A phenylalanine on a helix of the target, an HPt domain-containing protein from Thiotrichales, meets three light-chain side chains of the starting antibody Fv at once. All structures and binding effects described here are predicted by computation, and none is measured in a laboratory.

Target sequence: MMNILNEPSLDNAALAALKEATEEMFPEIIAVYLEDTPKRLALLQMAFDKNDIKAIQEEAHCLKGSSSNIGVLKLSKIFGEIERLSKNGTITNQNEYIQHAFSEFGHIQKSLIDFT

Starting antibody: VH: DVQLQESGPSLVKPSQTLSLTCSVTGDSVSLHEWSWIRKFPGNRLEYMGYVNEKGESGYNPSLKSRISITRDTSKNQYYLDLNSVTTEDTATYYCANEDFDYWGQGTLVTVSA VL: DIVLTQSPATLSVTPGNSVSLSCRASQSVLGFLHWYQQKSHESPRLLIKFAMARNSGIPSRFSGSGSGTDFTLSINSVETEDFGMYFCQQSYGGPITFGGGTKLEIK

Co-folded model of the target and the binder:
């Protein structure tokens, strides 16, 4: 977790490249991410609360993919670590991981909107 | 755990500068964004602004010409300065962390002649 | 500024009954809506973040729902310690803003 927390929040080059490639669609791509992510984070939190390892794995996988696709770098790595640990059957302090994910998501929201 | 505590005067005269300190323990002011919020008589809450981990500040536009939020990382404190106060600035002032899951106890500041 | 309108202003309830508190935004805030409790002489306490996610240590009788402009905080089987003020807050756009609050009081 500590090495992940030192990662940059955003891959600015990836975001800029996506913006150039998608042009007028870029704001909608960001809006969909910002709308969907909190819903999936809540589902991930529920899965942690229930100790539902399969649900943790599924939600973390989806969150990793959507974050990676747009260059939300630190979140993608947090979700990747959650997915890896759930696949290996290794259980860690679930509140620590999910707390960091919520905090990071709130932190980057303005930066993502500003890119549009 | 993180603790925040406001300190400063409880009475300020109109036209003066209201200056408050937030002392943080259990976390580093240099690593996160920190905010000031105030609550007016009648239960209306107003977000005032922040100072972030880069030392950059942002302010509610309603206050932009009168407000300054700064920090001192060596003391693990951050500060609110509100210039040219009027009786309308009478409120309980809170400091809070970025996620608003830790708040100070609040300090009532009365602006009165 | 995004205006958050909370209703009702006051809600009287007998402990053990369930209640719903409303927060309506003047424009969409997506899921960037959070709920707080504030008891007399205390600081606000974060209950629900991002519309639906309970904060650490918040009892399961508290739940949040909604997206866009209409949001609800539900309290199943109200306890005596639940009486106090409840505020919603948006973090989506413009300056952060809070609702005017709902007072939950004993009937």
């Amino acid at each position: 977790m500590m090495n992940i927390l030192n990662e940059p929040s955003l891959d600015n080059a990836a975001l800029a490249a996506l913006k150039e490639a998608t042009e007028e669609m870029f704001p909608e791509i960001i809006a969909v991410y910002l709308e969907d992510t909190p819903k999936r984070l809540a589902l991930l939190q529920m899965a942690f609360d229930k100790n539902d390892i399969k649900a943790i794995q599924e939600e973390a996988h989806c969150l990793k993919g959507s974050s990676s696709n747009i260059g939300v770098l630190k979140l993608s790595k947090i979700f990747g670590e959650i997915e890896r640990l759930s696949k290996n059957g290794t259980i860690t302090n679930q509140n620590e991981y999910i707390q960091h994910a919520f905090s990071e998501f709130g932190h980057i929201q303005k930066s993502l909107i500003d890119f549009t | 755990d993180v603790q925040l505590q406001e300190s400063g005067p409880s009475l300020v005269k109109p036209s003066q500068t209201l200056s408050l300190t937030c002392s943080v323990t259990g976390d580093s002011v240099s690593l996160h964004e920190w905010s000031w919020i105030r609550k007016f008589p009648g239960n209306r809450l107003e977000y005032m602004g922040y100072v972030n981990e880069k030392g950059e500040s942002g302010y509610n536009p309603s206050l932009k010409s009168r407000i300054s939020i700064t920090r001192d990382t060596s003391k693990n404190q951050y500060y609110l300065d509100l210039n040219s106060v009027t009786t309308e600035d009478t409120a309980t002032y809170y400091c809070a962390n970025e996620d608003f899951d830790y708040w100070g106890q609040g300090t009532l500041v009365t602006v009165s002649a | 500024d995004i205006v958050l309108t909370q209703s009702p202003a006051t809600l009287s309830v007998t402990p053990g009954n369930s209640v719903s508190l409303s927060c309506r935004a003047s424009q969409s805030v997506l899921g960037f809506l959070h709920w707080y409790q504030q008891k007399s002489h205390e600081s606000p306490r974060l209950l629900i973040k991002f519309a639906m996610a309970r904060n650490s240590g918040i009892p399961s009788r508290f739940s949040g729902s909604g997206s866009g402009t209409d949001f609800t905080l539900s309290i199943n089987s109200v306890e005596t310690e639940d009486f106090g003020m409840y505020f919603c807050q948006q973090s989506y756009g413009g300056p952060i803003t809070f609702g005017g609050g709902t007072k939950l009081e004993i009937k």

That residue is target Phe102, and its partners are light-chain Lys49, Phe50 and Ala53. Numbering runs sequentially along each chain, not by an antibody scheme. Each variant is compared with the parent sequence, the best design up to that point.

## Variant 1

Light-chain Phe50Leu and Tyr92Val replace two aromatic residues. Phe50, in CDR-L2, rests against target Pro38, Phe102 and Phe105, while Tyr92, in CDR-L3, touches target Ile113 and makes a backbone hydrogen bond to target Gln109. Predicted binding is much weaker, and the antibody cannot be placed reliably. The smaller side chains may cover too little nonpolar surface.

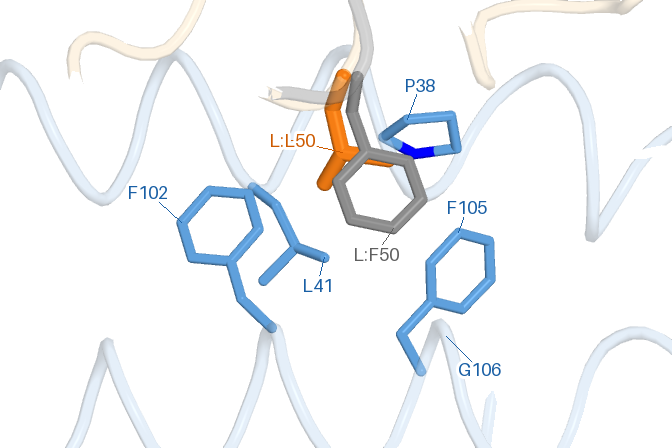
Light-chain Phe50Leu is overlaid on the parent pose, with the old side chain gray, the new one orange and target residues, including Pro38, Phe102 and Phe105, blue. Only one of the repeated predictions is pictured each time, with dashes for its possible hydrogen bonds; only those that persist from model to model count as bonds in the text.

## Variant 2

Light-chain Phe50Gly and Tyr92Pro remove the same rings from beside target Phe102 and Ile113. Predicted affinity is far lower, with no dependable model of the complex. Besides the lost packing, flexible glycine and rigid proline could each distort a loop.

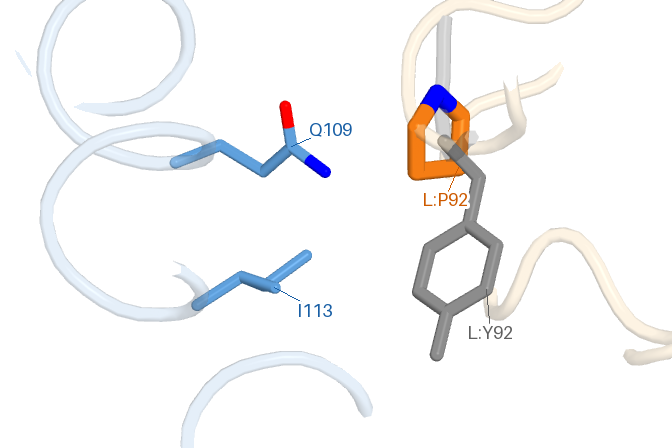
Light-chain Tyr92Pro is overlaid on the parent pose near target Gln109 and Ile113.

## Variant 3

Light-chain Lys49Gly removes a framework side chain touching target Phe102, and light-chain Tyr92Arg replaces the ring against target Ile113. Predicted binding is greatly reduced, and the antibody's position becomes uncertain. Lost packing or a charge beside isoleucine could be responsible.

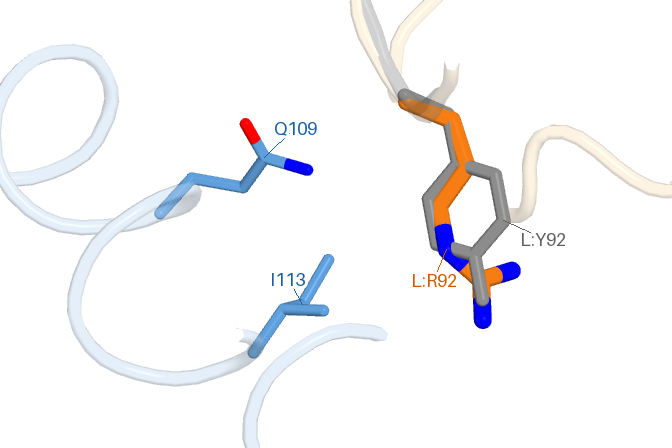
Light-chain Tyr92Arg is superimposed on the parent pose beside target Gln109 and Ile113.

## Variant 4

Heavy-chain Glu98Asn alters a CDR-H3 residue hydrogen-bonded to target His107, while light-chain Leu30Arg alters a CDR-L1 residue lying against target Leu34 and Glu35. The pair gives much weaker predicted binding and no trustworthy structure. Asparagine may be too short to reach the histidine, or arginine may pack less well than leucine.

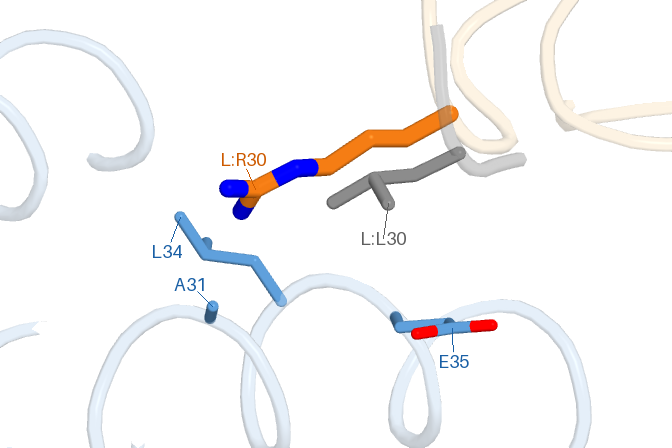
Light-chain Leu30Arg appears with target Ala31, Leu34 and Glu35.

## Variant 5

Light-chain Phe50Ile replaces the ring among target Pro38, Phe102 and Phe105, and light-chain Ser56Gly trims a residue that only grazes target Asn95 and Gln99. Predicted affinity is far lower, and no clear binding arrangement emerges. Given the serine's marginal contact, the missing ring seems the likelier cause.

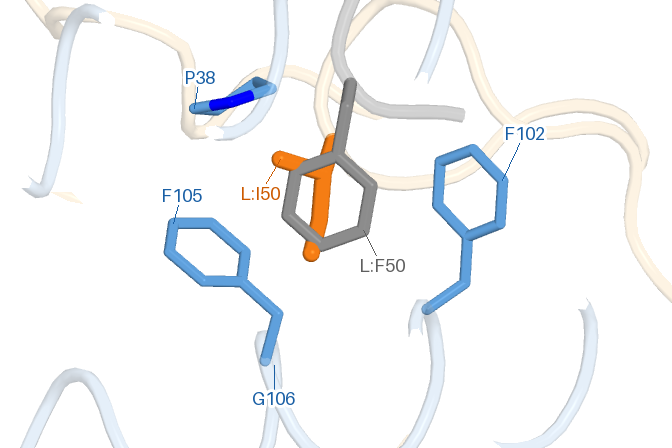
Light-chain Phe50Ile is shown with target Pro38, Phe102 and Phe105.

## Variant 6

Heavy-chain Glu56Lys reverses a CDR-H2 charge that has no lasting target contact, and light-chain Met52Leu changes a CDR-L2 residue touching target Lys39 and Ala42. Predicted binding is greatly improved, and both substitutions enter the parent sequence. The leucine keeps the same neighbors and the new lysine finds no stable partner, so the contacts do not explain the gain.

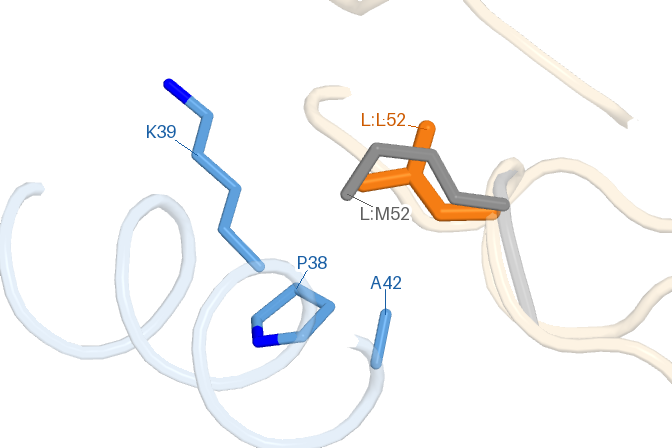
Light-chain Met52Leu is shown beside target Pro38, Lys39 and Ala42.

## Variant 7

Light-chain Phe50Lys replaces the ring contacting both target phenylalanines, while light-chain Ala53Phe enlarges a residue tucked against target Ala42 and Phe102. Much weaker predicted binding follows, without a reliable pose. A charge probably fits poorly in this nonpolar patch, and the added ring may lack room.

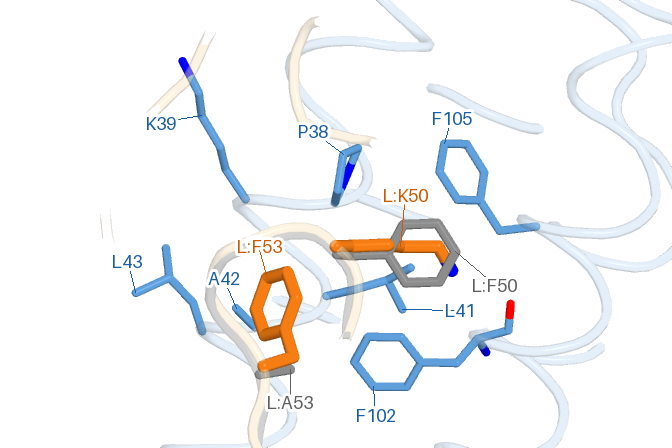
Light-chain Phe50Lys and Ala53Phe are overlaid on the parent pose near target Pro38, Ala42, Phe102 and Phe105.

## Variant 8

Light-chain Phe50Gly alone removes the side chain that meets target Pro38, Phe102 and Phe105. Predicted binding is sharply reduced, and the complex cannot be modelled with confidence. This isolates position 50 and suggests that its aromatic packing anchors the interface.

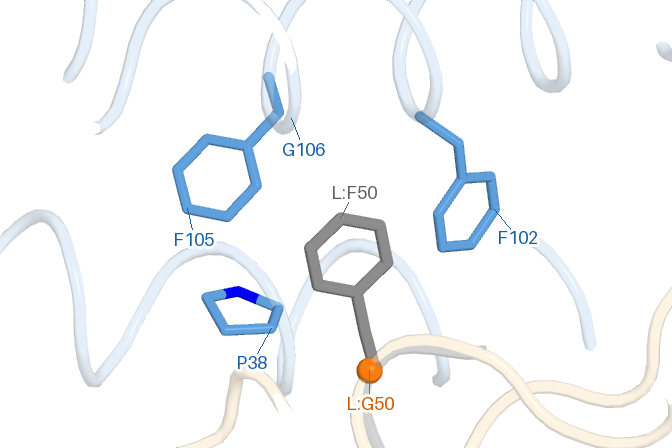
Light-chain Phe50Gly is superimposed on the parent pose with target Pro38, Phe102 and Phe105.

## Variant 9

Light-chain Leu52Met restores the starting residue where leucine touches target Lys39 and Ala42. Predicted binding is essentially unchanged, and the parent sequence keeps leucine. Methionine makes the same contacts, so either flexible nonpolar side chain appears to serve. The earlier gain therefore seems to come from heavy-chain Glu56Lys, although no direct contact accounts for it.

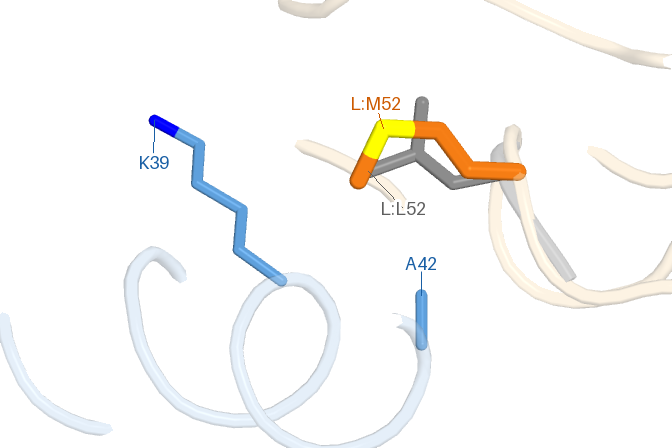
Light-chain Leu52Met appears beside target Lys39 and Ala42.

## Variant 10

Light-chain Tyr92Trp enlarges a ring whose only steady contact in the current parent sequence is target Ile113. Predicted affinity is higher, and the substitution is kept. Tryptophan retains that contact, reaches target Leu34 and regains the backbone hydrogen bond to target Gln109 seen at the start. Its broader ring plausibly bridges the two nonpolar side chains.

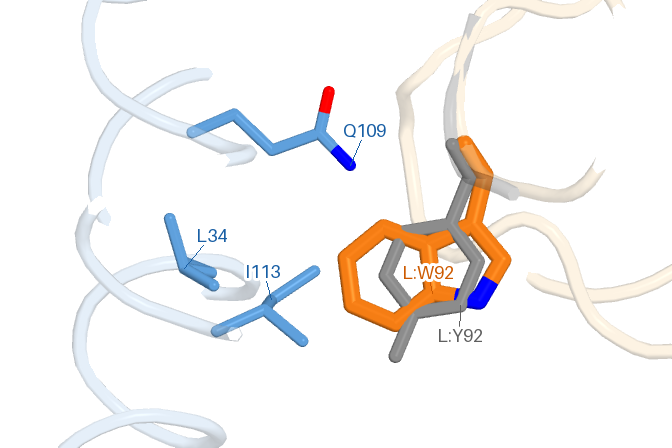
Light-chain Tyr92Trp is shown with target Leu34, Gln109 and Ile113.

## Variant 11

Light-chain Trp92Thr puts a small polar residue where tryptophan engages target Leu34, Gln109 and Ile113. Predicted binding becomes much weaker. Threonine merely brushes Gln109, and a new contact between light-chain Phe50 and target Gly106 does not compensate. Position 92 appears to need the reach of a large ring.

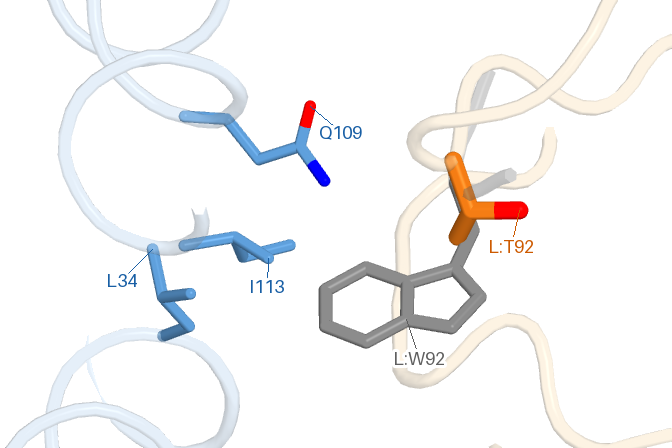
Light-chain Trp92Thr appears with target Leu34, Gln109 and Ile113.

## Variant 12

Light-chain Phe32Trp enlarges a CDR-L1 ring lying against target Leu34, Phe105 and Gln109, and light-chain Gly93Arg changes a position with no persistent target contact. Predicted binding is stronger, and both substitutions are carried forward. Tryptophan keeps the old contacts, adds target Gly106 and hydrogen-bonds to the backbone of target Leu34, which light-chain Leu30 no longer touches. The arginine has no stable partner. The indole, with an NH donor that phenylalanine lacks, offers a plausible explanation, but the two substitutions are not separated.

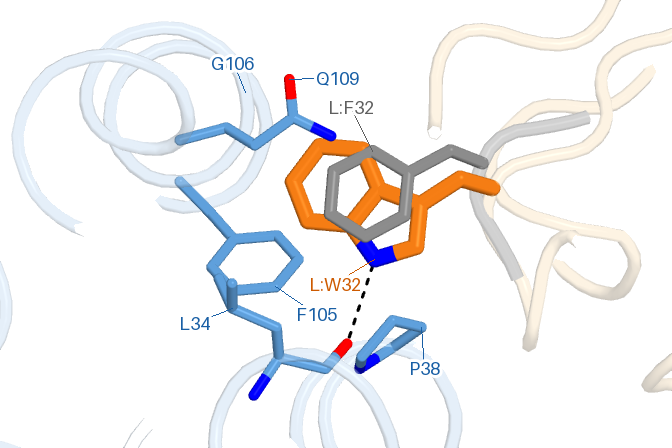
Light-chain Phe32Trp is shown among target Leu34, Phe105, Gly106 and Gln109.

## Variant 13

Heavy-chain Asp99Phe replaces a CDR-H3 residue hydrogen-bonded to target Ser103, and light-chain Leu52Phe replaces the leucine against target Lys39 and Ala42. Together they give far lower predicted affinity. Heavy-chain Phe99 touches target Ser103, Gly106 and His107 but loses the hydrogen bond, while light-chain Phe52 retains only Ala42. Either loss may outweigh the added packing.

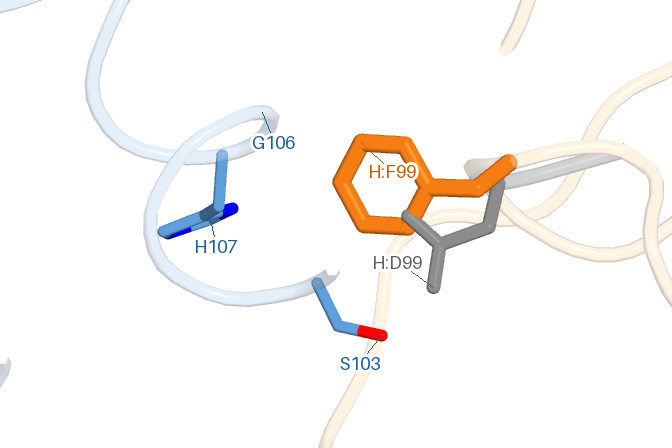
Heavy-chain Asp99Phe appears beside target Ser103, Gly106 and His107.

## Variant 14

Light-chain Arg54Lys changes the CDR-L2 residue that forms a salt bridge with target Asp49. Predicted binding stays about the same, and arginine remains in the parent sequence. Lysine preserves the bridge, suggesting that charge matters more here than shape.

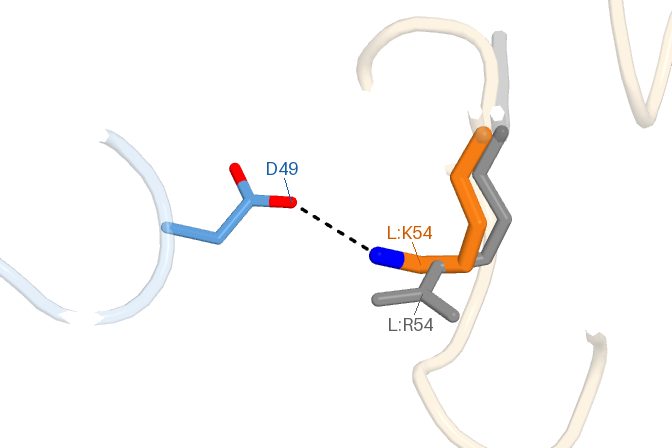
Light-chain Arg54Lys is shown with target Asp49.

## Variant 15

Light-chain Trp32Asn removes the ring that hydrogen-bonds to target Leu34 and also covers target Phe105, Gly106 and Gln109. Predicted binding is reduced. Asparagine forms its own hydrogen bond to Gln109, but light-chain Ser91 and Trp92 lose their backbone bonds to that residue, and heavy-chain Glu33 loses a salt bridge with target Lys110. The large ring may therefore help hold the surrounding interface in place.

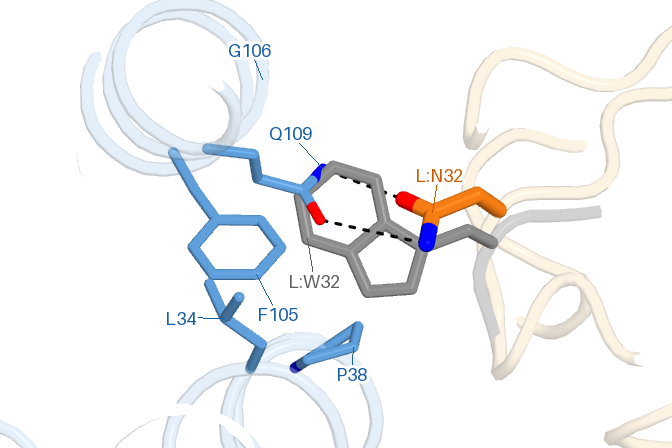
Light-chain Trp32Asn appears among target Leu34, Phe105, Gly106 and Gln109.

## Variant 16

Light-chain Trp32Arg and Phe50Ile replace two rings that share target Phe105 and reach target Leu34 and Phe102, respectively. Predicted affinity is much lower, and the antibody has no well-defined position. Neither replacement is likely to reproduce the flat aromatic packing, though their separate effects are unknown.

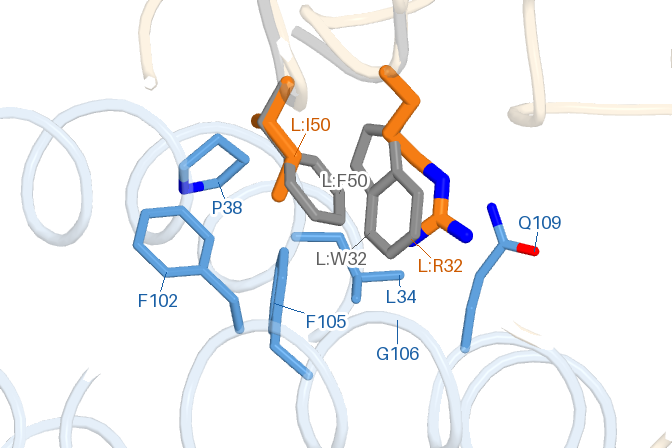
Light-chain Trp32Arg and Phe50Ile are overlaid on the parent pose near target Leu34, Phe102 and Phe105.

## The final design and the site's preferences

Variant 12 is the best design overall, with far stronger predicted binding than the starting antibody and a confidently modelled interface. It carries heavy-chain Glu56Lys and light-chain Phe32Trp, Met52Leu, Tyr92Trp and Gly93Arg.

Final antibody: VH: DVQLQESGPSLVKPSQTLSLTCSVTGDSVSLHEWSWIRKFPGNRLEYMGYVNEKGKSGYNPSLKSRISITRDTSKNQYYLDLNSVTTEDTATYYCANEDFDYWGQGTLVTVSA VL: DIVLTQSPATLSVTPGNSVSLSCRASQSVLGWLHWYQQKSHESPRLLIKFALARNSGIPSRFSGSGSGTDFTLSINSVETEDFGMYFCQQSWRGPITFGGGTKLEIK

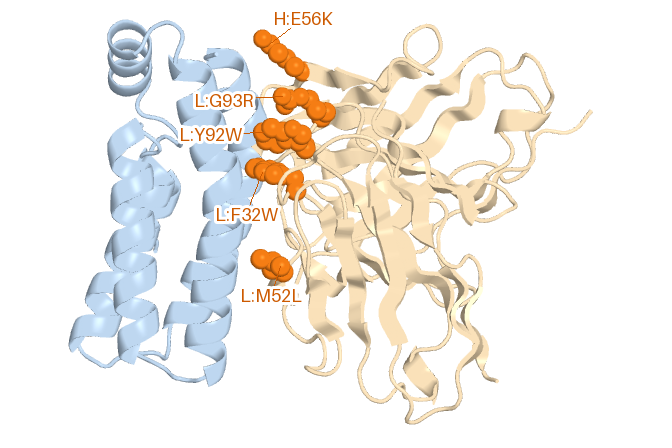
The final complex shows the target in pale blue and the antibody in pale orange, with side chains that differ from the start as orange spheres.

The predictions favor three light-chain aromatics on the target's helices: Phe50 against target Pro38, Phe102 and Phe105, Trp32 against target Leu34, Phe105 and Gly106, and Trp92 beside target Leu34 and Gln109. Light-chain position 52 accepts leucine or methionine.

Around this core, they favor arginine or lysine at light-chain position 54 for target Asp49. The best model also retains acidic heavy-chain Glu33, Glu98 and Asp99 for target Lys110, His107 and Ser103, respectively. Lysine is preferred at heavy-chain position 56 for reasons that remain unclear.

The predictions most clearly disfavor small residues in place of the three aromatics. Evidence from paired substitutions alone also cautions against bulky rings at light-chain positions 52 and 53, charges in the aromatic core, and removal of the CDR-H3 acids.